The target is GpW, shown here as a single domain: MAYTLEQYEALKAAIAEGALSVRFADRQVTYRSIDEMIRILRLMESDLGLNANSNGGRRFASFSKGF
The starting binder is an antibody Fv, heavy-chain then light-chain: VH: QVQLQESGPGLVKPSETLSLTCTVSGGSIENYFWSWVRQPPGKGLEWIGYIIYKEFRKYNPSLKSRLTISVDMSKSQFSLTLSSATAADTAVYYCARGGFGKLQGAIDYWGQGTLVTVSS VL: DIVMTQSPLSLPVTPGEPASISCRSSQSLLNSNGKTNLAWYLQKPGQSPQLLIYLVSNRASGVPDRFSGSGSGTDFTLKISRVEAEDVGVYYCMQKSPSSSTFGQGTRLEIK

Predicted structure:
């Protein structure tokens, strides 16, 4: 399964805007929940090689249990 | 009914870290924007940043280098740290909740606010 | 960063008269899902802010219908059809974009 950078940026923008739906190219996807959207965003990051611990990224050592 | 309550020291010395916790009660800690907003005395509102579901964060660019927002899902709490505090960080700090879907991130619940003074 | 500019900054009003507050953004607020994420908040004296309007024109729960919002692109307006004494406070517009959020400077509504 291959993701594009364009799909990744669209999903990231939708999460940031509080939407549960994202328009990809010629189709629209509606997610069941925000945590589903975030899980898919992390899969896209992994697939695209974008997974960095940079600003605003993942924090495994935060105040909560691991994710 | 959802309630948000800020807690933390009201006085912070310059160069030290400002730390606040917001306790969420009467509702789920999941699937919301968990936001911080501040208001210097006599001035307007300034958005600080938010966290969603432990790991999705956005920060005000002017504060980003000093700012950390985190969440403890098991305690229904989210927190703010702002390092290297200066007098310009003196403000009333609000924690706040933004909704997904219908509200598109609009803030539907606010804490009562807590004054933090940065002074010697 | 998107700058939000409100006018007027001070708005004295006689009770029963209409009021109008303008909010302008430095760039279009139309987002990728076709919505415009512009909200209005009221901070009454000594209180936390409260949501009045979201997505330009939708009243939040419990907000009287004398409050209405309109606008598109970069120009937005909050109207109060007949101001009441309880409407006193500071009104803020707020934008939410994928990168950040920004409040306007606030408009202080006062009773003459």
């Amino acid at each position: 399964m291959a993701y594009t950078l364009e799909q990744y940026e669209a999903l990231k923008a939708a999460i940031a805007e509080g939407a549960l739906s994202v328009r990809f190219a010629d189709r629209q996807v509606t997610y069941r929940s925000i945590d589903e959207m975030i899980r898919i965003l992390r899969l896209m990051e992994s697939d695209l090689g974008l997974n960095a611990n940079s600003n605003g990224g993942r924090r495994f050592a935060s105040f909560s249990k691991g994710f | 009914q959802v309630q948000l309550q800020e807690s933390g020291p009201g006085l912070v010395k310059p160069s030290e870290t400002l730390s606040l916790t917001c306790t969420v009660s009467g509702g789920s800690i999941e699937n919301y924007f968990w936001s911080w907003v501040r208001q210097p005395p006599g001035k307007g509102l300034e958005w600080i940043g938010y966290i969603i579901y432990k790991e999705f964060r956005k920060y005000n660019p002017s504060l980003k280098s000093r700012l950390t927002i985190s969440v403890d899902m098991s305690k229904s709490q989210f927190s703010l740290t702002l390092s290297s505090a200066t007098a310009a960080d003196t403000a009333v700090y609000y924690c706040a909740r933004g909704g997904f879907g219908k509200l598109q991130g609009a803030i539907d619940y606010w804490g009562q606010g807590t004054l933090v003074t940065v002074s010697s | 960063d998107i700058v939000m500019t409100q006018s007027p900054l001070s708005l004295p009003v006689t009770p029963g008269e209409p009021a109008s507050i303008s909010c302008r953004s430095s760039q279009s607020l139309l987002n990728s899902n076709g919505k415009t994420n512009l909200a209005w908040y009221l901070q009454k004296p000594g209180q936390s802010p409260q949501l009045l309007i979201y997505l330009v024109s939708n009243r939040a729960s419990g907000v009287p219908d004398r409050f209405s919002g309109s606008g598109s692109g970069t120009d937005f307006t909050l109207k109060i059809s007949r101001v009441e004494a309880e409407d006193v406070g500071v009104y803020y517009c707020m934008q939410k974009s994928p990168s950040s959020s920004t409040f306007g400077q606030g408009t202080r509504l006062e009773i003459k």

Residues are numbered sequentially along each chain. The antibody sits on two target helices, touching K12, A13, I15, A16 and E17 on one and I34, D35, I38, L41 and R42 on the other, plus the loop residues G18, A19 and L20 and a few neighbors. Heavy-chain F33, I52, F56 and F100 supply much of the greasy contact, while light-chain N31, K96 and P98 meet the first helix around A13, A16 and E17. Every structure and every binding effect described here comes from model predictions, and experiments might show something different.

The first step was light-chain K96I. Effect on affinity, K96I: predicted to be detrimental. In the parent sequence, the K96 side chain hydrogen-bonded to the backbone of the target's A16. Isoleucine has no polar group with which to replace that bond, which may explain the loss, although the model could not place the new side chain reliably. K96 stayed.

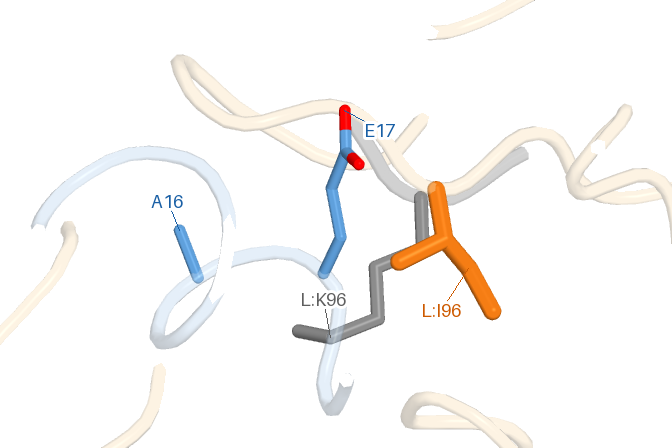
Light-chain K96I beside target residues A16 and E17, with the old side chain in gray, the new one in orange and the target in blue. Throughout, dashed lines are the polar contacts of just the one model drawn; the discussion ignores those that don't recur across predictions.

The next step combined heavy-chain F33I, heavy-chain F100G and light-chain S97G. Against the target, the F33I/F100G/S97G form was predicted to perform far worse than the parent sequence. F33 had packed on A16 and G18, and F100 on I15, G18 and I34; S97 made only slight contact with A16 and E17. Losing two aromatic rings at once probably hurt, but the changes came together and their new positions were uncertain, so the blame can't be divided. All three were dropped.

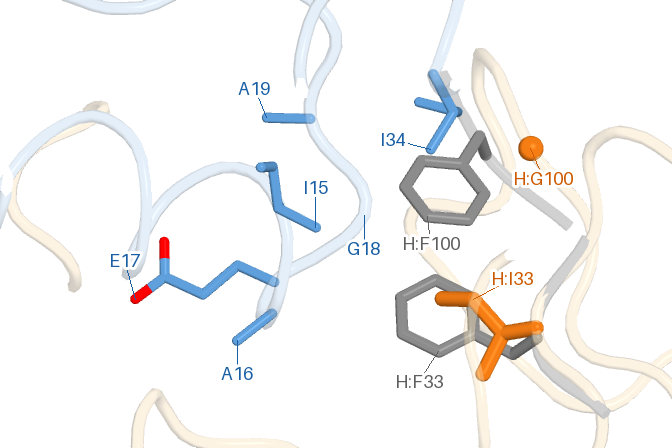
Heavy-chain F33I and F100G, laid onto the earlier design's pose, near target residues I15, A16, E17, G18, A19 and I34.

Then came heavy-chain E55W, R57S and G101F. With E55W/R57S/G101F engineered in, the target was predicted to find the binder an essentially unchanged partner. E55 had packed on I38 and paired its negative charge with the positive charge of R42, and its backbone also bonded to R42. W55 gave up the charge pairing but still packed on I38 and R42. F101 kept the backbone bond to G18 and added contact with L20, while residue 57 had no steady contact either way. The pose also shifted, and heavy-chain N31 lost its bond to the backbone of I34. Gains and losses may have canceled out. The parent sequence carried on unaltered.

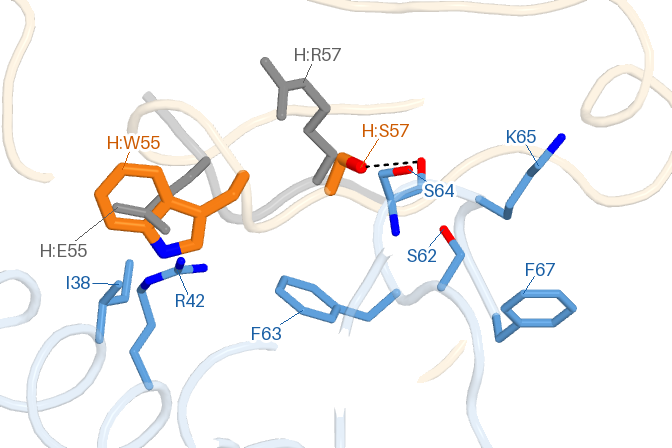
Heavy-chain E55W and R57S near target residues I38, R42, S62, F63, S64, K65 and F67.

Heavy-chain Q104N was tried alone. Under Q104N, binding to the target was predicted to be about the same. Q104 had packed on the target's A19; the shorter asparagine made only slight contact with E17, G18 and A19. Heavy-chain N31 gained some packing on I34, which may have made up for the difference. Q104 was kept.

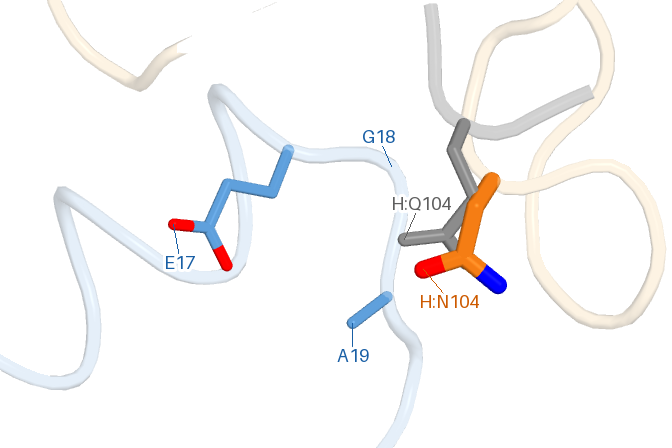
Heavy-chain Q104N near target residues E17, G18 and A19.

The following step joined heavy-chain F33Y, Y50W and G105Q. F33Y/Y50W/G105Q: a worse binder, by the model's estimate. F33 was again the residue with real packing, on A16 and G18, whereas Y50 only grazed A16 and G105 only grazed E17 and G18. All three replacements are larger than what they replaced, so crowding is a possible cause, but none could be placed with confidence and none was tested alone. The parent sequence stood.

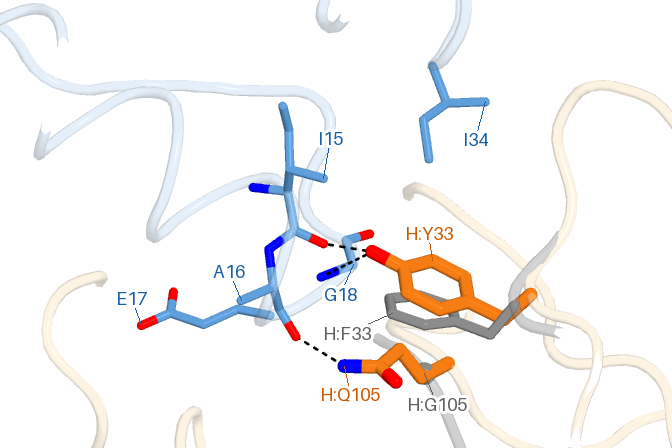
Heavy-chain F33Y and G105Q near target residues I15, A16, E17, G18 and I34.

Next were heavy-chain F33L, heavy-chain F100W and light-chain S32E. Effect on affinity, F33L/F100W/S32E: predicted to be detrimental. The two phenylalanines had the packing already described, and S32 lightly touched A13 and E17. Glutamate at 32 would put a negative charge near the target's own negative E17, a plausible part of the problem. With no reliable placement for any of the three, the contacts can't settle it. None was carried forward.

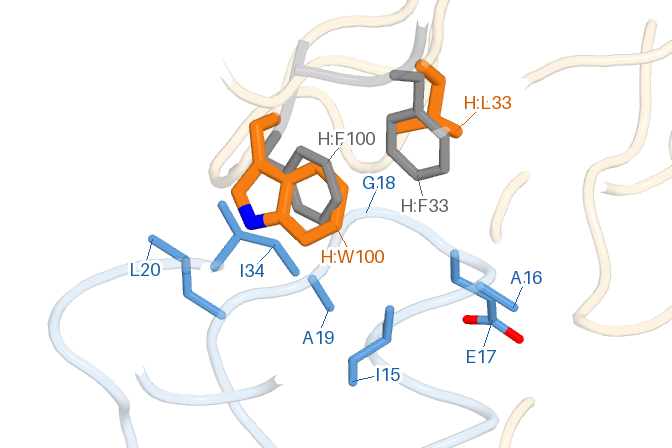
Heavy-chain F33L and F100W near target residues I15, A16, E17, G18, A19, L20 and I34.

Heavy-chain E55Y came next, on its own. Against the target, the E55Y form was predicted to perform better than the parent sequence. E55 had offered its charge pairing with R42, a backbone bond to R42 and packing on I38. Y55 gave these up, packing on R42 instead and forming a backbone hydrogen bond to the target's N55. An aromatic ring can pack well against arginine's long side chain, which may outweigh the lost charge pairing. E55Y joined the parent sequence.

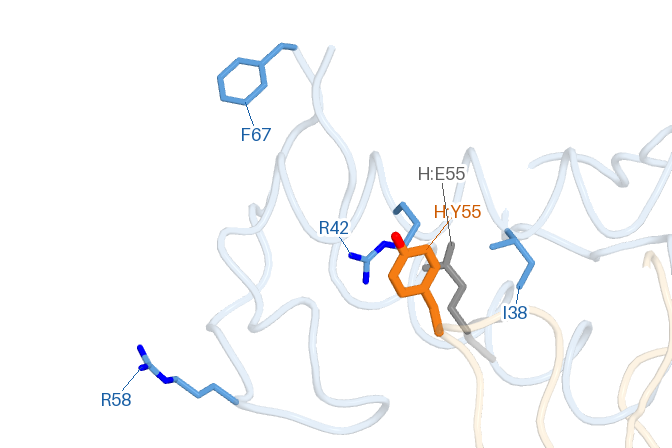
Heavy-chain E55Y near target residues I38, R42, R58 and F67.

On that background, heavy-chain E30H, heavy-chain Q104R and light-chain P98K were made together. With E30H/Q104R/P98K engineered in, the target was predicted to find the binder a tighter partner. E30 had held its negative charge close to the target's negative D35; H30 hydrogen-bonded to D35 instead. R104 still packed on A19, and K98 still packed on A13 and E17. Removing the clash of like charges at D35 is a likely contributor, though the three were never separated. Light-chain K96 lost its bond to A16, so that bond may not be essential in every setting. All three changes were kept.

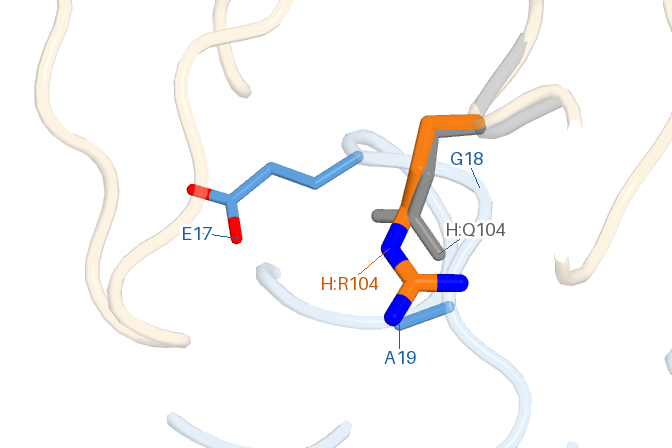
Heavy-chain Q104R, with the old binder laid onto the new pose, near target residues E17, G18 and A19.

Heavy-chain I52S was a single change. Under I52S, binding to the target was predicted to be far worse. I52 had packed on I38 of the target's second helix. Serine is small and polar, a poor substitute for a greasy side chain against isoleucine, and the model could not place it confidently. Because nothing else changed, the large drop belongs to this position. I52 was restored.

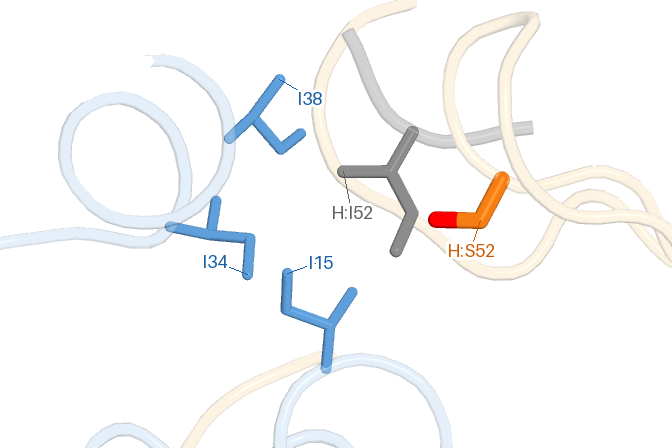
Heavy-chain I52S near target residues I15, I34 and I38.

Heavy-chain K54M, F100L and G101A followed as a set. K54M/F100L/G101A: a far worse binder, as modeled. Residue 54 had no steady target contact before or after, and A101 kept the backbone bond to G18. L100 packed on I34 but lost the contacts F100 had made with I15 and G18, even as heavy-chain R104 picked up packing on G18. The lost aromatic ring is the most visible suspect, not a proven one. The parent sequence was unchanged.

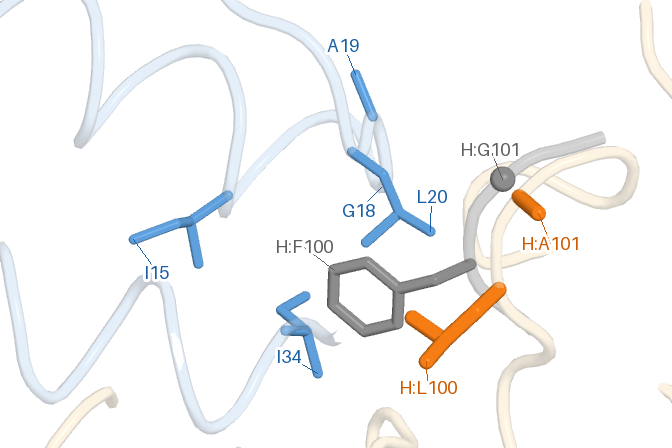
Heavy-chain F100L and G101A near target residues I15, G18, A19, L20 and I34.

Heavy-chain R57V was tested alone. Effect on affinity, R57V: essentially none expected. R57 had only brushed the target's N55, and V57 only brushed N55 and G56. With so little contact on either side of the change, a flat result is unsurprising. R57 remained.

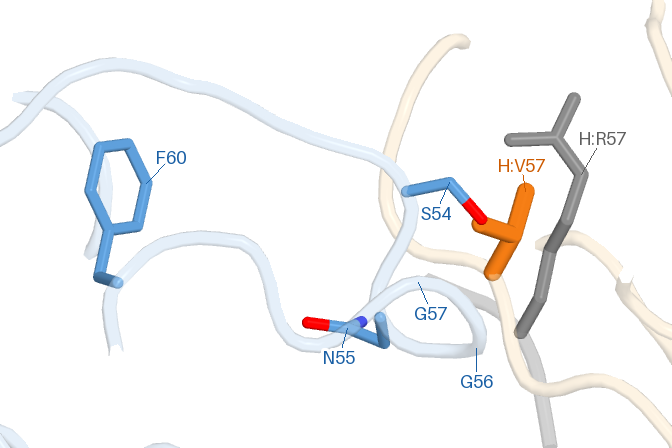
Heavy-chain R57V near target residues S54, N55, G56, G57 and F60.

Light-chain N37S was another single change. Against the target, the N37S form was predicted to perform about on a par with the parent sequence. The N37 side chain had hydrogen-bonded to the backbone of E17, while S37 made no steady contact. The bond apparently contributed little overall. N37 was retained.

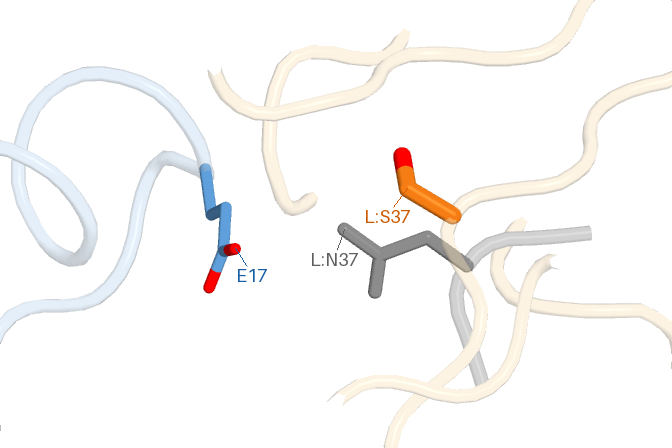
Light-chain N37S near target residue E17.

Heavy-chain Y50L, heavy-chain G101S and light-chain S97D were then combined. With Y50L/G101S/S97D engineered in, the target was predicted to find the binder a looser partner. Y50 and S97 had each grazed A16, and their replacements made no steady contact. S101 preserved the backbone bond to G18. Light-chain K96 regained its bond to A16, but K98 lost its packing on A13. These small shifts don't clearly explain the result. The set was dropped.

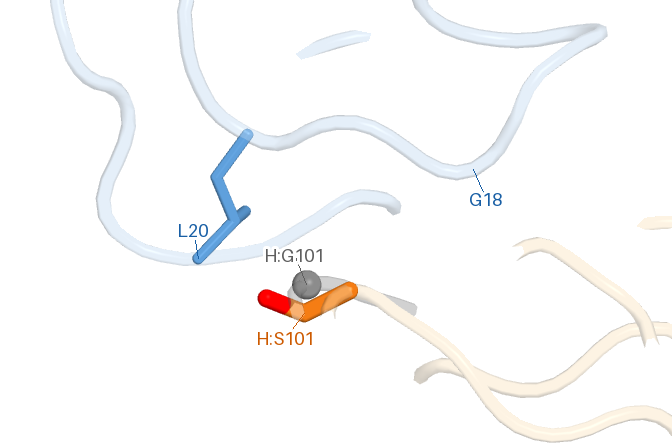
Heavy-chain G101S near target residues G18 and L20.

Heavy-chain G101A returned, now with light-chain N31D and S97Y. Under G101A/N31D/S97Y, binding to the target was predicted to be worse. A101 kept its backbone bond to G18 and added packing on L20, R104 gained packing on G18, and K96 again bonded to A16. Against that, K98 lost A13, Y97 found no steady contact, and N31, which had packed on E17, became an aspartate close to that negative residue. Charge repulsion there may have contributed. None of the three was kept.

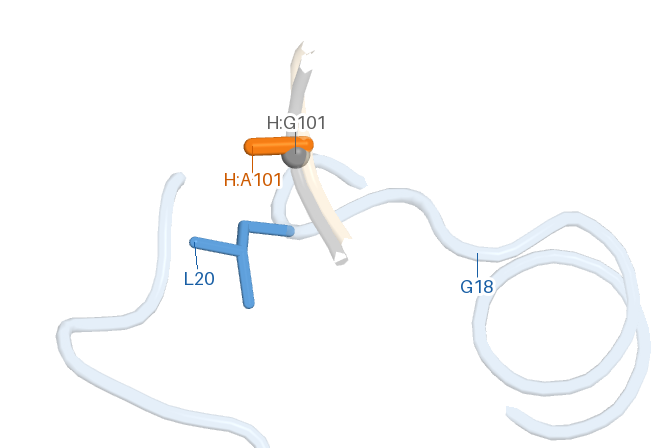
Heavy-chain G101A near target residues G18 and L20.

The last step was heavy-chain Y53N. Y53N: a better binder, the model predicted. Y53 had packed on D35 and I38. N53 kept the packing on I38 and hydrogen-bonded to D35. Trading a bulky ring for a small polar side chain probably suits the acidic D35 better. Y53N was carried into the final design.

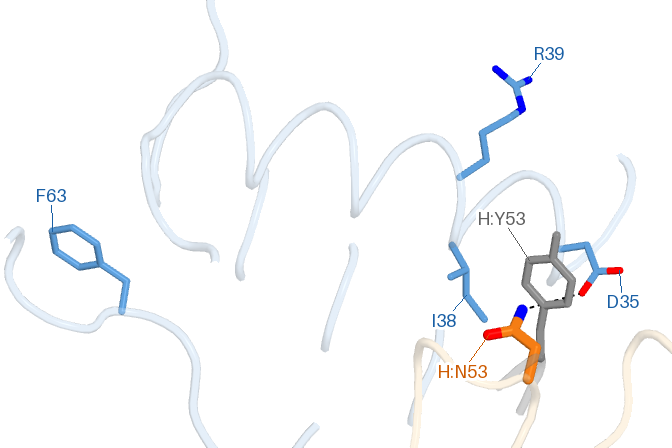
Heavy-chain Y53N near target residues D35, I38, R39 and F63.

The overall best design is therefore the one with heavy-chain E30H, Y53N, E55Y and Q104R and light-chain P98K: VH: QVQLQESGPGLVKPSETLSLTCTVSGGSIHNYFWSWVRQPPGKGLEWIGYIINKYFRKYNPSLKSRLTISVDMSKSQFSLTLSSATAADTAVYYCARGGFGKLRGAIDYWGQGTLVTVSS VL: DIVMTQSPLSLPVTPGEPASISCRSSQSLLNSNGKTNLAWYLQKPGQSPQLLIYLVSNRASGVPDRFSGSGSGTDFTLKISRVEAEDVGVYYCMQKSKSSSTFGQGTRLEIK

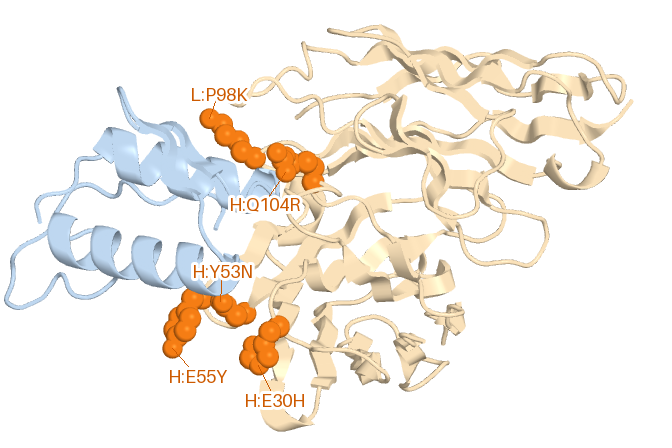
The whole final complex, with GpW in pale blue, the antibody in pale orange and the changed side chains as orange spheres.

It was predicted to bind far better than the starting antibody, with moderate confidence in the modeled interface.

For this target, the predictions favor a greasy core edged with polar groups matched to the target's charges. Heavy-chain I52 has the clearest case: it packs on I34 and I38 in the final design, and swapping it alone for serine was very costly. Heavy-chain F33 and F100 also look worth keeping as phenylalanine, since every set that replaced either one did worse, though neither was tested alone. Heavy-chain F56 touches five target residues and was never varied.

Near D35, the predictions favor side chains that can hydrogen-bond to an acid: N53 on its own evidence, H30 as part of a set. Facing R42, tyrosine at heavy-chain 55 did better than glutamate, while tryptophan, tested only in company, roughly tied. Near E17 and A13, lysine at light-chain 98 came in with a successful set, and both sets that placed an acid at light-chain 31 or 32 did worse, so added negative charge there is best avoided. Light-chain K96 is safer left alone than made greasy. Heavy-chain 101 kept its backbone bond to G18 with every residue tried, yet no set that altered it helped. Heavy-chain 57 and light-chain 37 seem tolerant, and so offer little to gain from the swaps tried.